Scientist: The target is the RutC family protein YoaB, from Bacillariophycidae: MPITRLGTDANPNMASAVVHNGILTTMGVIDVTKDANLEQQAQNILDKIDALLKEGGTDKSKLLTANIWLKDIGRDFAPFNTVWQKWILPDNKPIRACVEANLAFPQLLVEIQVTAAVE

The starting nanobody, numbered sequentially like the target, is: EVQLVESGGGLVQAGDSLRLSCTASGRDLEYDVVAWFRQAPGKEREFVSVIQSVIEGTDYADSVRGRFSISADSAKNTVYLQMNSLKPEDTAVYYCAVRVNDFFFSFKKESKYDHWGQGTQVTVSS

In silico complex, binder last:
């Protein structure tokens, strides 16, 4: 079974996404835009996920799973959900886990990883 | 408007060192993917090195790994390429390039970079 890797030289530590056995899995996607608040980081991340899905031959109508890590879930769960609800397709929602975690760099407020079906 | 200015090029002998600088206006380089590319006469532009300071990420083309070092000074909004043990095959115009907040695509593909400097000539004589 071949493994297709996207963005293999975009980060020295990881690929941006892999496709294996009809499933695309993204890296944990972050946004480092200067002074971006939670909503801005979330939207930028979701735009990057759209681009990764498209590069992998799929789209958000085929999402399977989503993992969301928030730096401060008490503050940010509601505003994150507002951005998230506008982005997802109501008839094609992924399963989701949203939890609190310290993230790799101090400016990061959210990190998102998804899987999607590929034909 | 984003402007990138390279400097520090020149004529040197094999084995010498040079340090190139890329200074920006219109953007804060700390948050961007910043790369060096080079183009030798009659050849396609090739990737040399990349830095993203926010995540402390760096990488190099195999041909320069161990000899070149990329770094940044956020206070001066400047990225440096320290080039040691220079060889005649390092002769090229060196370009600084910036990709805005898009590190999930290949940093080695020049088509993924949004802004480019005008280049600085490095010539290494044998």
């Amino acid at each position: 079974m071949p493994i297709t890797r996207l963005g293999t030289d975009a980060n020295p530590n990881m690929a941006s996404a892999v496709v294996h056995n009809g499933i695309l899995t993204t890296m944990g996607v972050i946004d480092v835009t200067k002074d971006a608040n939670l909503e801005q980081q979330a939207q930028n991340i979701l735009d990057k996920i759209d681009a990764l899905l498209k590069e992998g031959g799929t789209d958000k109508s085929k999402l399977l799973t989503a993992n969301i890590w928030l730096k401060d879930i008490g503050r940010d769960f509601a505003p994150f959900n507002t951005v998230w609800q506008k982005w997802i397709l109501p008839d094609n929602k992924p399963i989701r886990a949203c939890v609190e975690a310290n993230l790799a760099f101090p400016q990061l407020l959210v990190e998102i990883q998804v899987t999607a079906a590929v034909e | 408007e984003v402007q990138l200015v390279e400097s520090g090029g020149g004529l040197v002998q094999a084995g010498d060192s040079l340090r190139l600088s890329c200074t920006a206006s219109g953007r804060d380089l700390e948050y961007d993917v910043v790369a060096w590319f080079r183009q030798a006469p009659g050849k396609e532009r090739e990737f040399v090195s990349v830095i993203q300071s926010v995540i402390e990420g760096t990488d190099y083309a195999d041909s320069v790994r161990g000899r070149f070092s990329i770094s940044a000074d956020s206070a001066k909004n400047t990225v440096y390429l320290q080039m040691n043990s220079l060889k005649p095959e390092d002769t090229a115009v060196y370009y600084c390039a910036v990709r805005v907040n898009d590190f999930f695509f290949s940093f080695k593909k020049e088509s993924k970079y949004d802004h480019w400097g005008q280049g600085t000539q490095v010539t290494v004589s044998s």

Colleague: All the structures and binding effects here come from computation, not measurement.

Scientist: The first round changes the binder's phenylalanine 104 to glutamate and phenylalanine 107 to leucine, both in CDR3. What happens?

Colleague: Computed binding goes down. Trading aromatic rings for a charge and a smaller hydrophobic group could cost packing, but neither design has a reliable pose, so contacts can't tell us. The starting sequence stays as the parent, our best design so far.

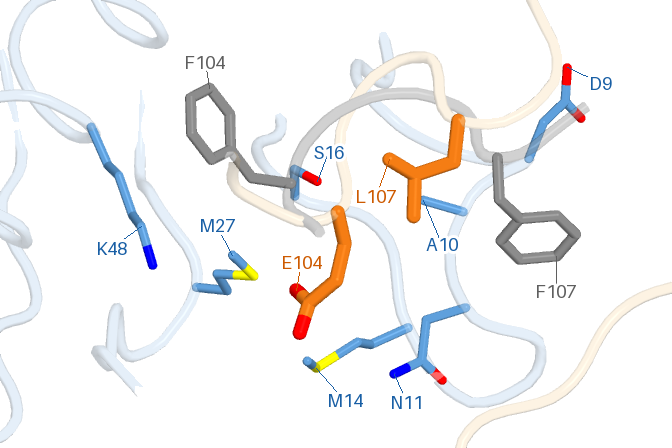
Phenylalanine 104 to glutamate and phenylalanine 107 to leucine near target Asp9, Ser16 and Lys48, with old side chains gray, new ones orange and target residues blue. Only one of the repeated predictions is pictured each time, with dashes for its possible hydrogen bonds; some don't hold up in repeat predictions, and the text doesn't count them.

Scientist: What about aspartate 28 to asparagine in CDR1, with phenylalanine 103 to leucine in CDR3?

Colleague: Predicted binding is weaker, so neither is kept. The binder loses a negative charge and a ring, but its placement is still too uncertain to say which matters.

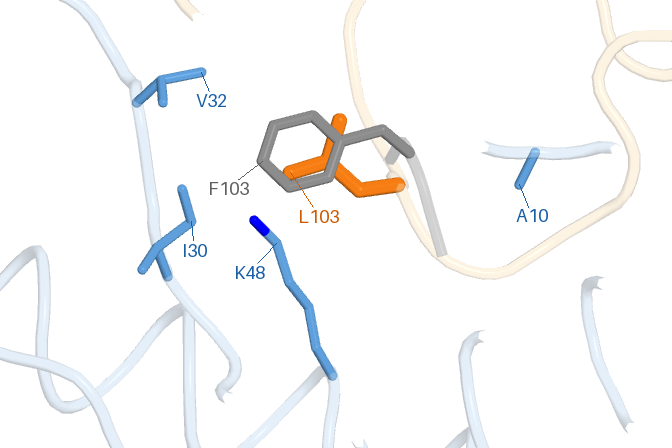
Phenylalanine 103 to leucine, with target Ala10, Ile30, Val32 and Lys48.

Scientist: And threonine 58 to isoleucine in CDR2, plus phenylalanine 104 to leucine?

Colleague: The predicted effect is positive, and this becomes the parent. A credible pose emerges, in which Leu104 rests against the target's helix residues Lys48 and Leu52 and forms a backbone hydrogen bond to its Ser16. Ile58 only grazes target Pro12. Leucine plausibly suits the nonpolar surface of Leu52 and the lysine's stem, though the two changes share the credit.

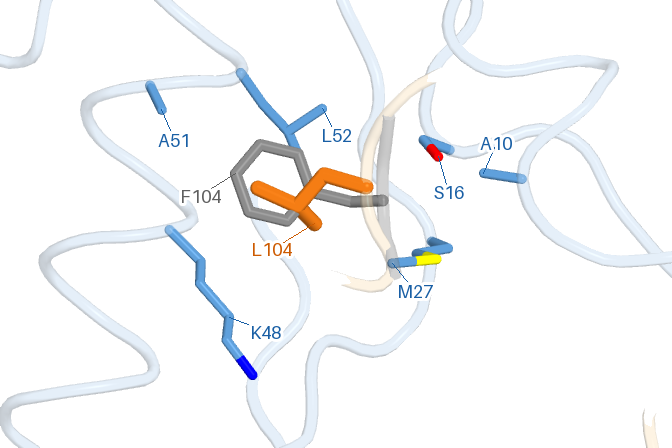
Phenylalanine 104 to leucine, with target Ser16, Lys48 and Leu52.

Scientist: How do glycine 57 to isoleucine in CDR2 and phenylalanine 107 to isoleucine fare?

Colleague: Computed binding goes up, and both carry forward. Gly57 hardly reached the target's Pro12, whereas Ile57 covers Asn11 and Pro12, probably burying more of that loop. Ile107 gives up the ring's packing on target Asp9 but keeps the main-chain hydrogen bond to it and the contact with Ala10. The binder's Glu56 also settles against target Phe105.

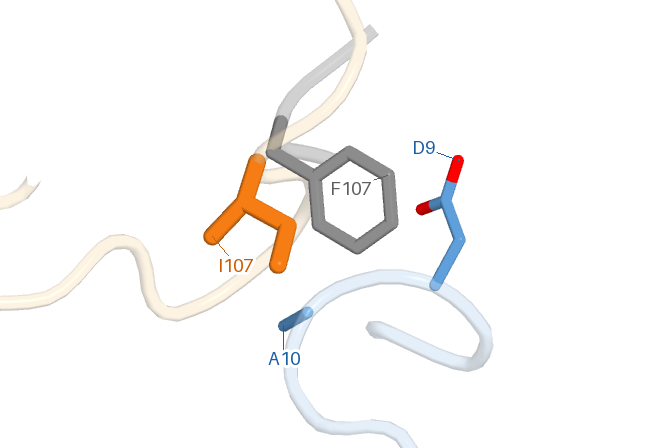
Phenylalanine 107 to isoleucine, with target Asp9 and Ala10.

Scientist: Next comes glutamate 56 to glycine, with asparagine 101 to tyrosine in CDR3.

Colleague: That design underperforms in silico and is dropped. Gly56 has no side chain to lay against the target's Phe105. Tyr101 gains a hydrogen bond to the backbone of target Ala10, where asparagine had no lasting contact, but CDR3 seems to shift. The binder's Phe103 takes over the Ser16 and Lys48 contacts from Leu104, and its own Phe105 leaves target Leu52.

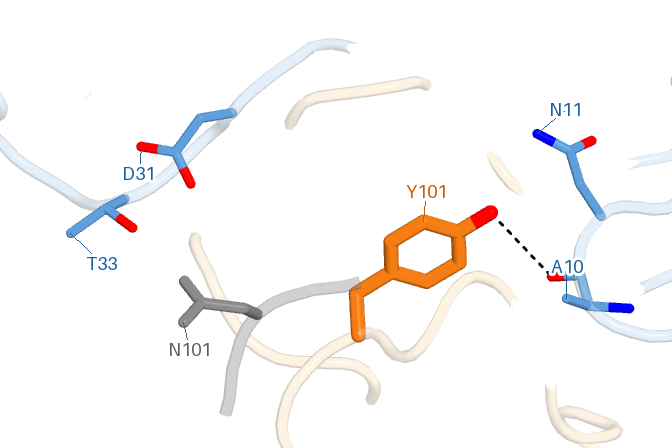
Asparagine 101 to tyrosine, with target Ala10, Asn11, Asp31 and Thr33.

Scientist: What does tyrosine 31 to tryptophan in CDR1 do, together with phenylalanine 103 to proline?

Colleague: It gives a better predicted binder, which becomes the parent. Tyr31 lay against the target's Lys34 alone, while the larger Trp31 spans Val32, Thr33, Lys34 and Gln107. Pro103 just brushes target Ala10, as phenylalanine did, though it may stiffen the loop. The binder's Asp102 gains a hydrogen bond to the backbone of target Val32, at the price of sitting near the like-charged Asp31, and binder Phe105 reaches target Gly7. Either change could be responsible.

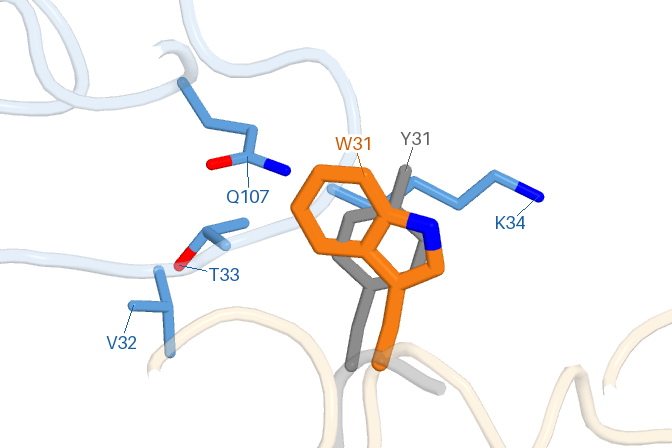
Tyrosine 31 to tryptophan, with target Val32, Thr33, Lys34 and Gln107.

Scientist: Suppose we take tryptophan 31 to tyrosine and, in CDR3, phenylalanine 105 to leucine.

Colleague: The predicted effect is negative, and the parent stands. Tyr31 retreats to target Lys34 alone. The binder's Phe105 lay across the target's Gly7, Leu52 and Glu55, and leucine no longer reaches Leu52. Both sites lose packing, so either could explain the drop.

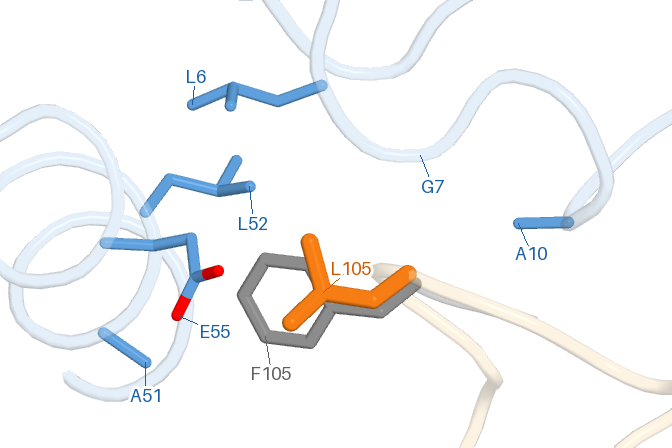
Phenylalanine 105 to leucine, with target Gly7, Leu52 and Glu55.

Scientist: And phenylalanine 105 to leucine paired with glutamate 110 to proline, also in CDR3?

Colleague: This is a poorer predicted binder than the parent. Leu105 holds on to only target Glu55, while position 110 has no persistent contact with either side chain. Proline could disturb the loop, but losing target Leu52 again suggests that leucine is too short here.

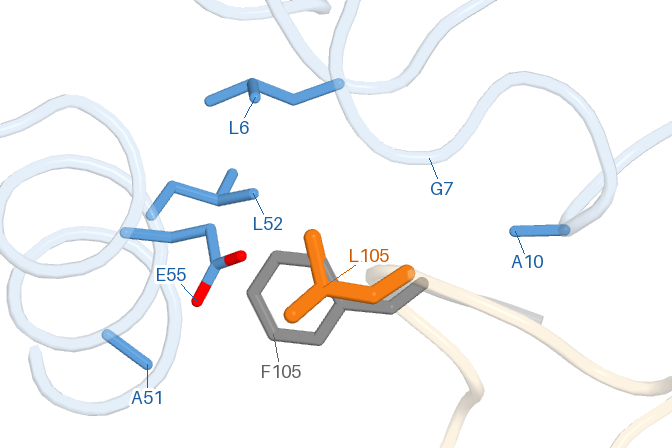
Phenylalanine 105 to leucine, with target Gly7, Ala51, Leu52 and Glu55.

Scientist: What about asparagine 101 to tyrosine by itself?

Colleague: Predicted binding is essentially unchanged, so it isn't adopted. Asn101 made no stable contact, and tyrosine merely skims the target's Ala10, Asn11, Met27, Val32 and Lys48. Binder Pro103 picks up Ser16 and Met27, and Asp28 leans on Lys34. Asp102 loses its Val32 bond and Lys48 packing but escapes target Asp31, so these may cancel out. That casts suspicion on glycine 56 in the earlier pairing, although the parent was different then.

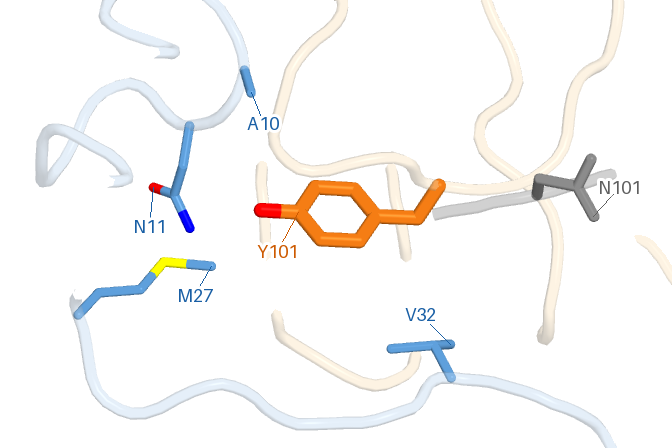
Asparagine 101 to tyrosine, with target Ala10, Asn11, Met27 and Val32.

Scientist: Now isoleucine 55 to leucine in CDR2, along with phenylalanine 105 to leucine.

Colleague: Computed binding goes down sharply, and we keep the parent. No dependable pose remains. Ile55 had nestled against the target's Ile30, Val32 and Phe105. The other Leu105 designs suffered less, so the branching of isoleucine may matter in that hydrophobic patch, though it isn't changed alone.

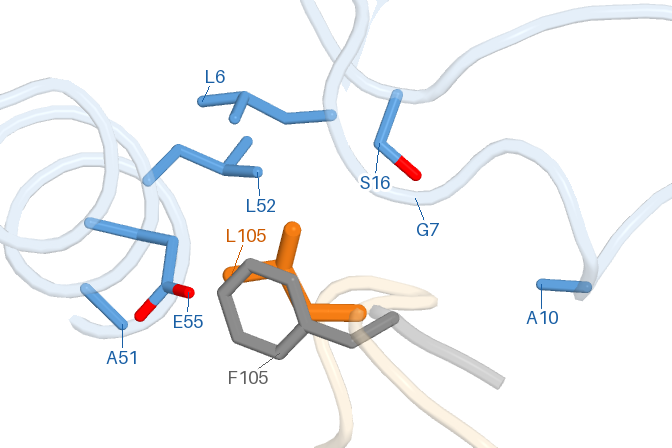
Phenylalanine 105 to leucine, with target Gly7, Ser16, Leu52 and Glu55.

Scientist: How about aspartate 59 to tryptophan in CDR2 and serine 106 to tryptophan in CDR3?

Colleague: Predicted binding is much weaker, so both are discarded. Trp59 extends from target Pro12 onto Asp9 and Asn11, but Trp106 only grazes Ala10, where serine lightly met Asp9 too. Binder Ile107 now packs on Asp9 without the main-chain hydrogen bond, and Asp102 loses its bond to target Val32. The added bulk may pry the backbones apart.

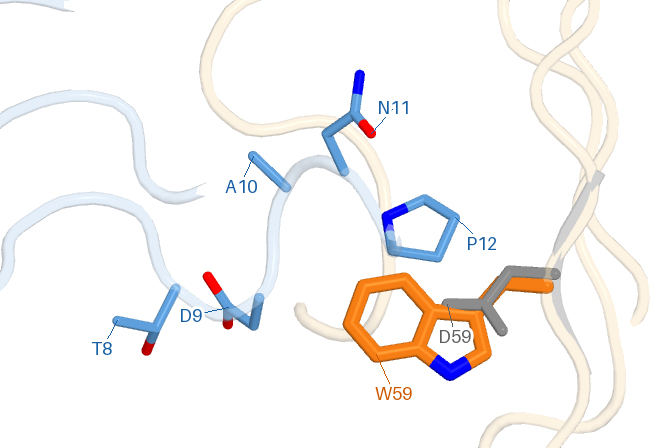
Aspartate 59 to tryptophan, with target Asp9, Asn11 and Pro12.

Scientist: And isoleucine 58 to arginine with aspartate 59 to arginine?

Colleague: The pair badly underperforms the parent in silico. Both positions leave target Pro12, although Arg59 hydrogen-bonds to the backbone of Asp9. Binder Glu56 comes off target Phe105, and CDR3 rearranges, with Asn101 and Pro103 meeting Lys48 and Asp102 releasing Val32. Two long, positive side chains probably make poor partners for a nonpolar proline ring.

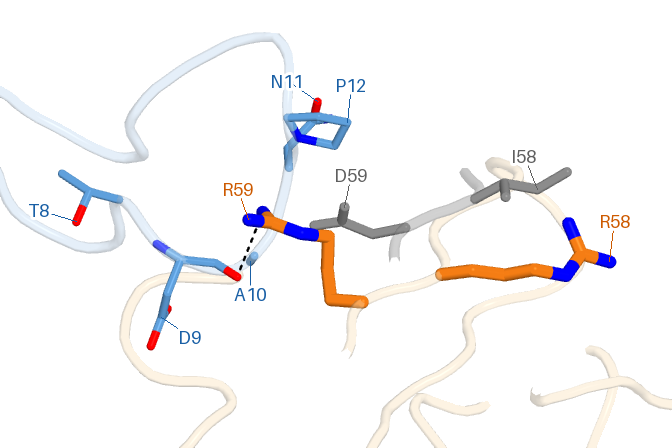
Isoleucine 58 to arginine and aspartate 59 to arginine, with target Asp9, Asn11 and Pro12.

Scientist: What follows from phenylalanine 105 to serine and serine 106 to leucine?

Colleague: The predicted effect is strongly negative, leaving the parent in place. Small, polar Ser105 abandons the target's Leu52 and Glu55 and only brushes Gly7, Ala10 and Ser16. Leu106 makes a backbone hydrogen bond to target Asp9, but Ile107 loses its own, so one bond replaces another while the ring's packing disappears.

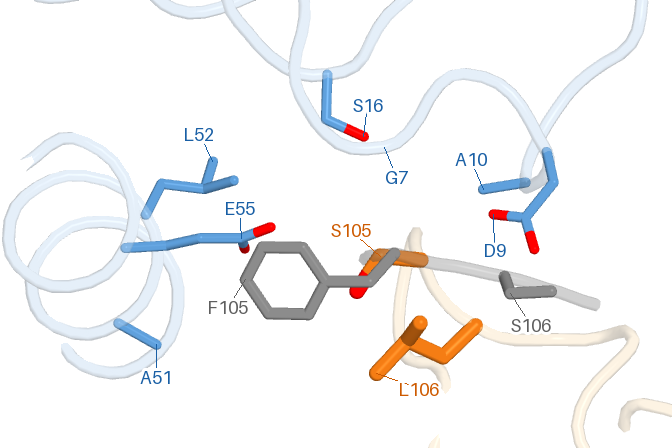
Phenylalanine 105 to serine and serine 106 to leucine, with target Gly7, Asp9, Leu52 and Glu55.

Scientist: Take tryptophan 31 to tyrosine with aspartate 59 to phenylalanine.

Colleague: Computed binding stays about level, and the parent is retained. Tyr31 again meets only target Lys34, and the binder's Asp102 bond to Val32 and Phe105 contact with Gly7 go. Phe59 adds target Asp9 and Asn11 to Pro12, which may compensate. Since a ring at 59 seems tolerable, the earlier double tryptophan may have suffered mainly at 106.

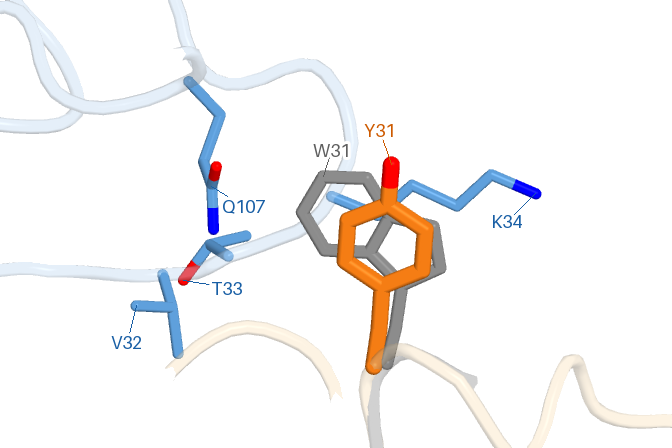
Tryptophan 31 to tyrosine, with target Val32, Thr33, Lys34 and Gln107.

Scientist: What does aspartate 28 to alanine do alone?

Colleague: It makes a poorer predicted binder and isn't kept. Asp28 forms a salt bridge with the target's Lys34, which uncharged alanine can only graze. Binder Phe105 also slips off target Gly7, but the lost charge pair is the likelier cause.

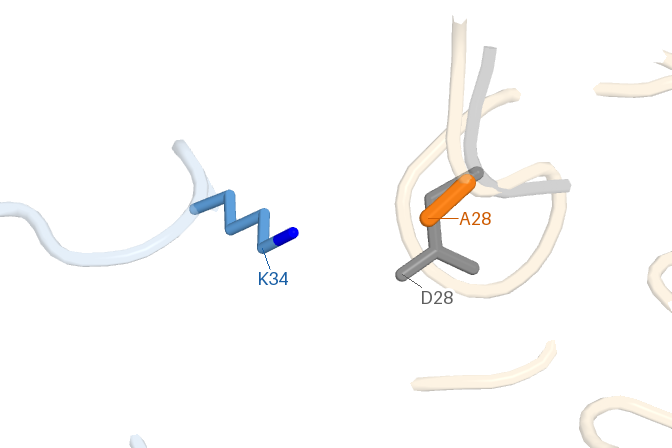
Aspartate 28 to alanine, with target Lys34.

Scientist: And serine 106 to glycine with isoleucine 107 to valine?

Colleague: Predicted binding is weaker, so the parent holds. Val107 still sits on target Ala10 but loses the main-chain bond to Asp9, while Gly106 forms a backbone bond to Asp9 instead. Glycine's flexibility or valine's shorter reach may let this stretch slide out of register.

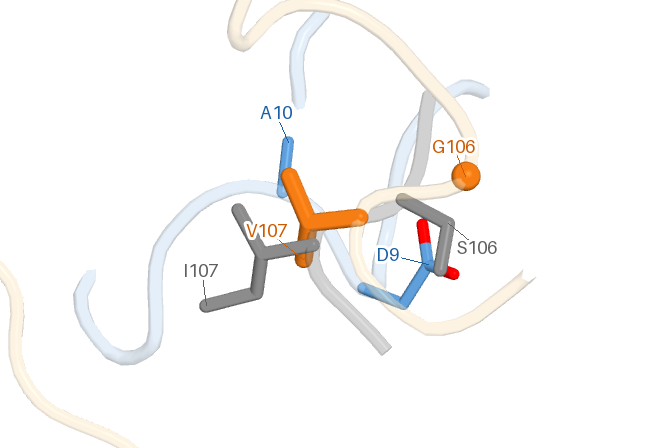
Serine 106 to glycine and isoleucine 107 to valine, with target Asp9 and Ala10.

Scientist: How does glutamine 52 to isoleucine in CDR2 fare?

Colleague: It outperforms the parent in silico and replaces it. The contacts don't explain why. Gln52 scarcely met target Val32, and Ile52 has no consistent contact at all. Binder Asp102 even loses its hydrogen bond to Val32 and its packing on Lys48, and Phe105 leaves target Gly7. Isoleucine favors strand conformations and might steady CDR2, but that is conjecture.

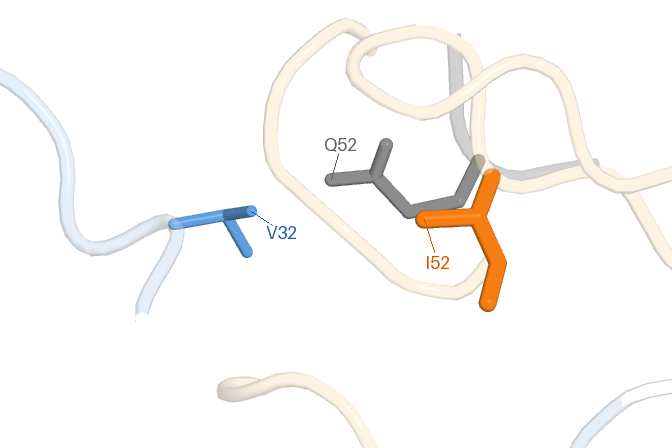
Glutamine 52 to isoleucine, with target Val32.

Scientist: What about phenylalanine 105 to tyrosine and serine 106 to threonine?

Colleague: Computed binding goes down steeply, and both are set aside. Tyr105 leaves the target's Leu52 and Glu55 and only skims Ala10, while Thr106 brushes Asp9 and Ala10 as serine did. The added hydroxyl may be hard to bury against that helix, though threonine's branching could also strain the loop.

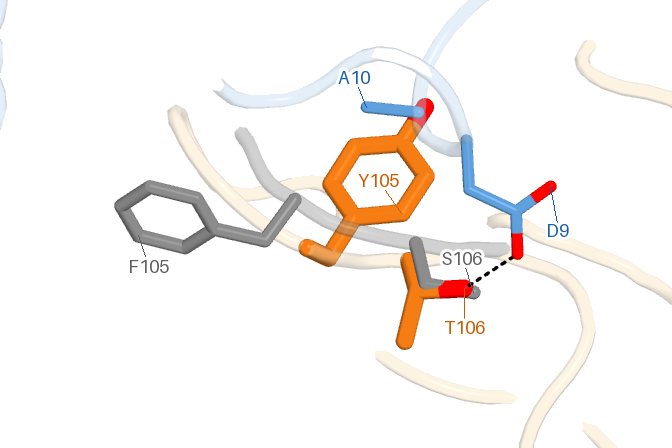
Phenylalanine 105 to tyrosine and serine 106 to threonine, with target Asp9 and Ala10 and the old binder laid onto the new pose.

Scientist: Which design comes out best overall?

Colleague: The one made by glutamine 52 to isoleucine, which also carries Trp31, Ile57, Ile58, Pro103, Leu104 and Ile107. Its predicted binding is far stronger than the starting nanobody's, with moderate confidence in the interface. Its sequence is: EVQLVESGGGLVQAGDSLRLSCTASGRDLEWDVVAWFRQAPGKEREFVSVIISVIEIIDYADSVRGRFSISADSAKNTVYLQMNSLKPEDTAVYYCAVRVNDPLFSIKKESKYDHWGQGTQVTVSS

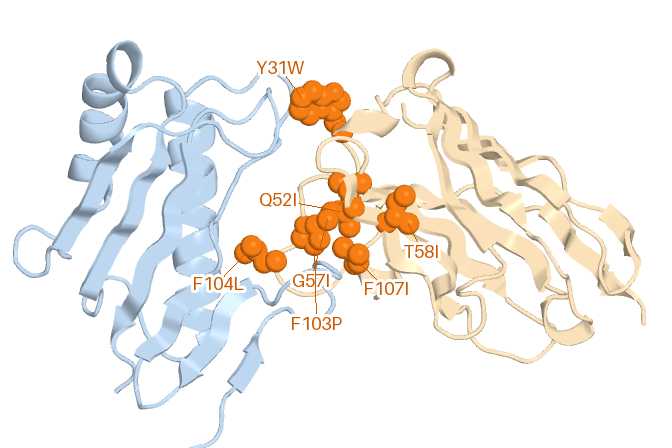
The whole final complex, with the target pale blue, the binder pale orange and side chains that differ from the start as orange spheres.

Scientist: So what does this target want from a binder?

Colleague: The predictions favor hydrophobic packing supported by backbone bonds and well-placed acids. In CDR3, that means leucine at 104 against the target's Lys48 and Leu52, bonded to Ser16, and phenylalanine at 105 on Leu52 and Glu55. A small serine at 106 accompanies isoleucine at 107, which covers target Ala10 and pairs its backbone with Asp9. The binder's Asp102 and Asp28 form salt bridges with target Lys48 and Lys34, respectively.

In CDR1, a broad ring such as Trp31 covers target Val32 through Lys34 and Gln107. In CDR2, Val54 meets target Val32 and bonds to Gln107, Ile55 and Glu56 lie on target Phe105, and Ile57 and Asp59 rest on target Pro12. Isoleucine at 52 is favored without a steady contact.

The predictions argue against removing the binder's charge at 28, replacing its Phe105 or Ser106, swapping Ile55 for leucine, or putting arginines at 58 and 59. Only the first of those warnings rests on a lone change, so the others are less certain.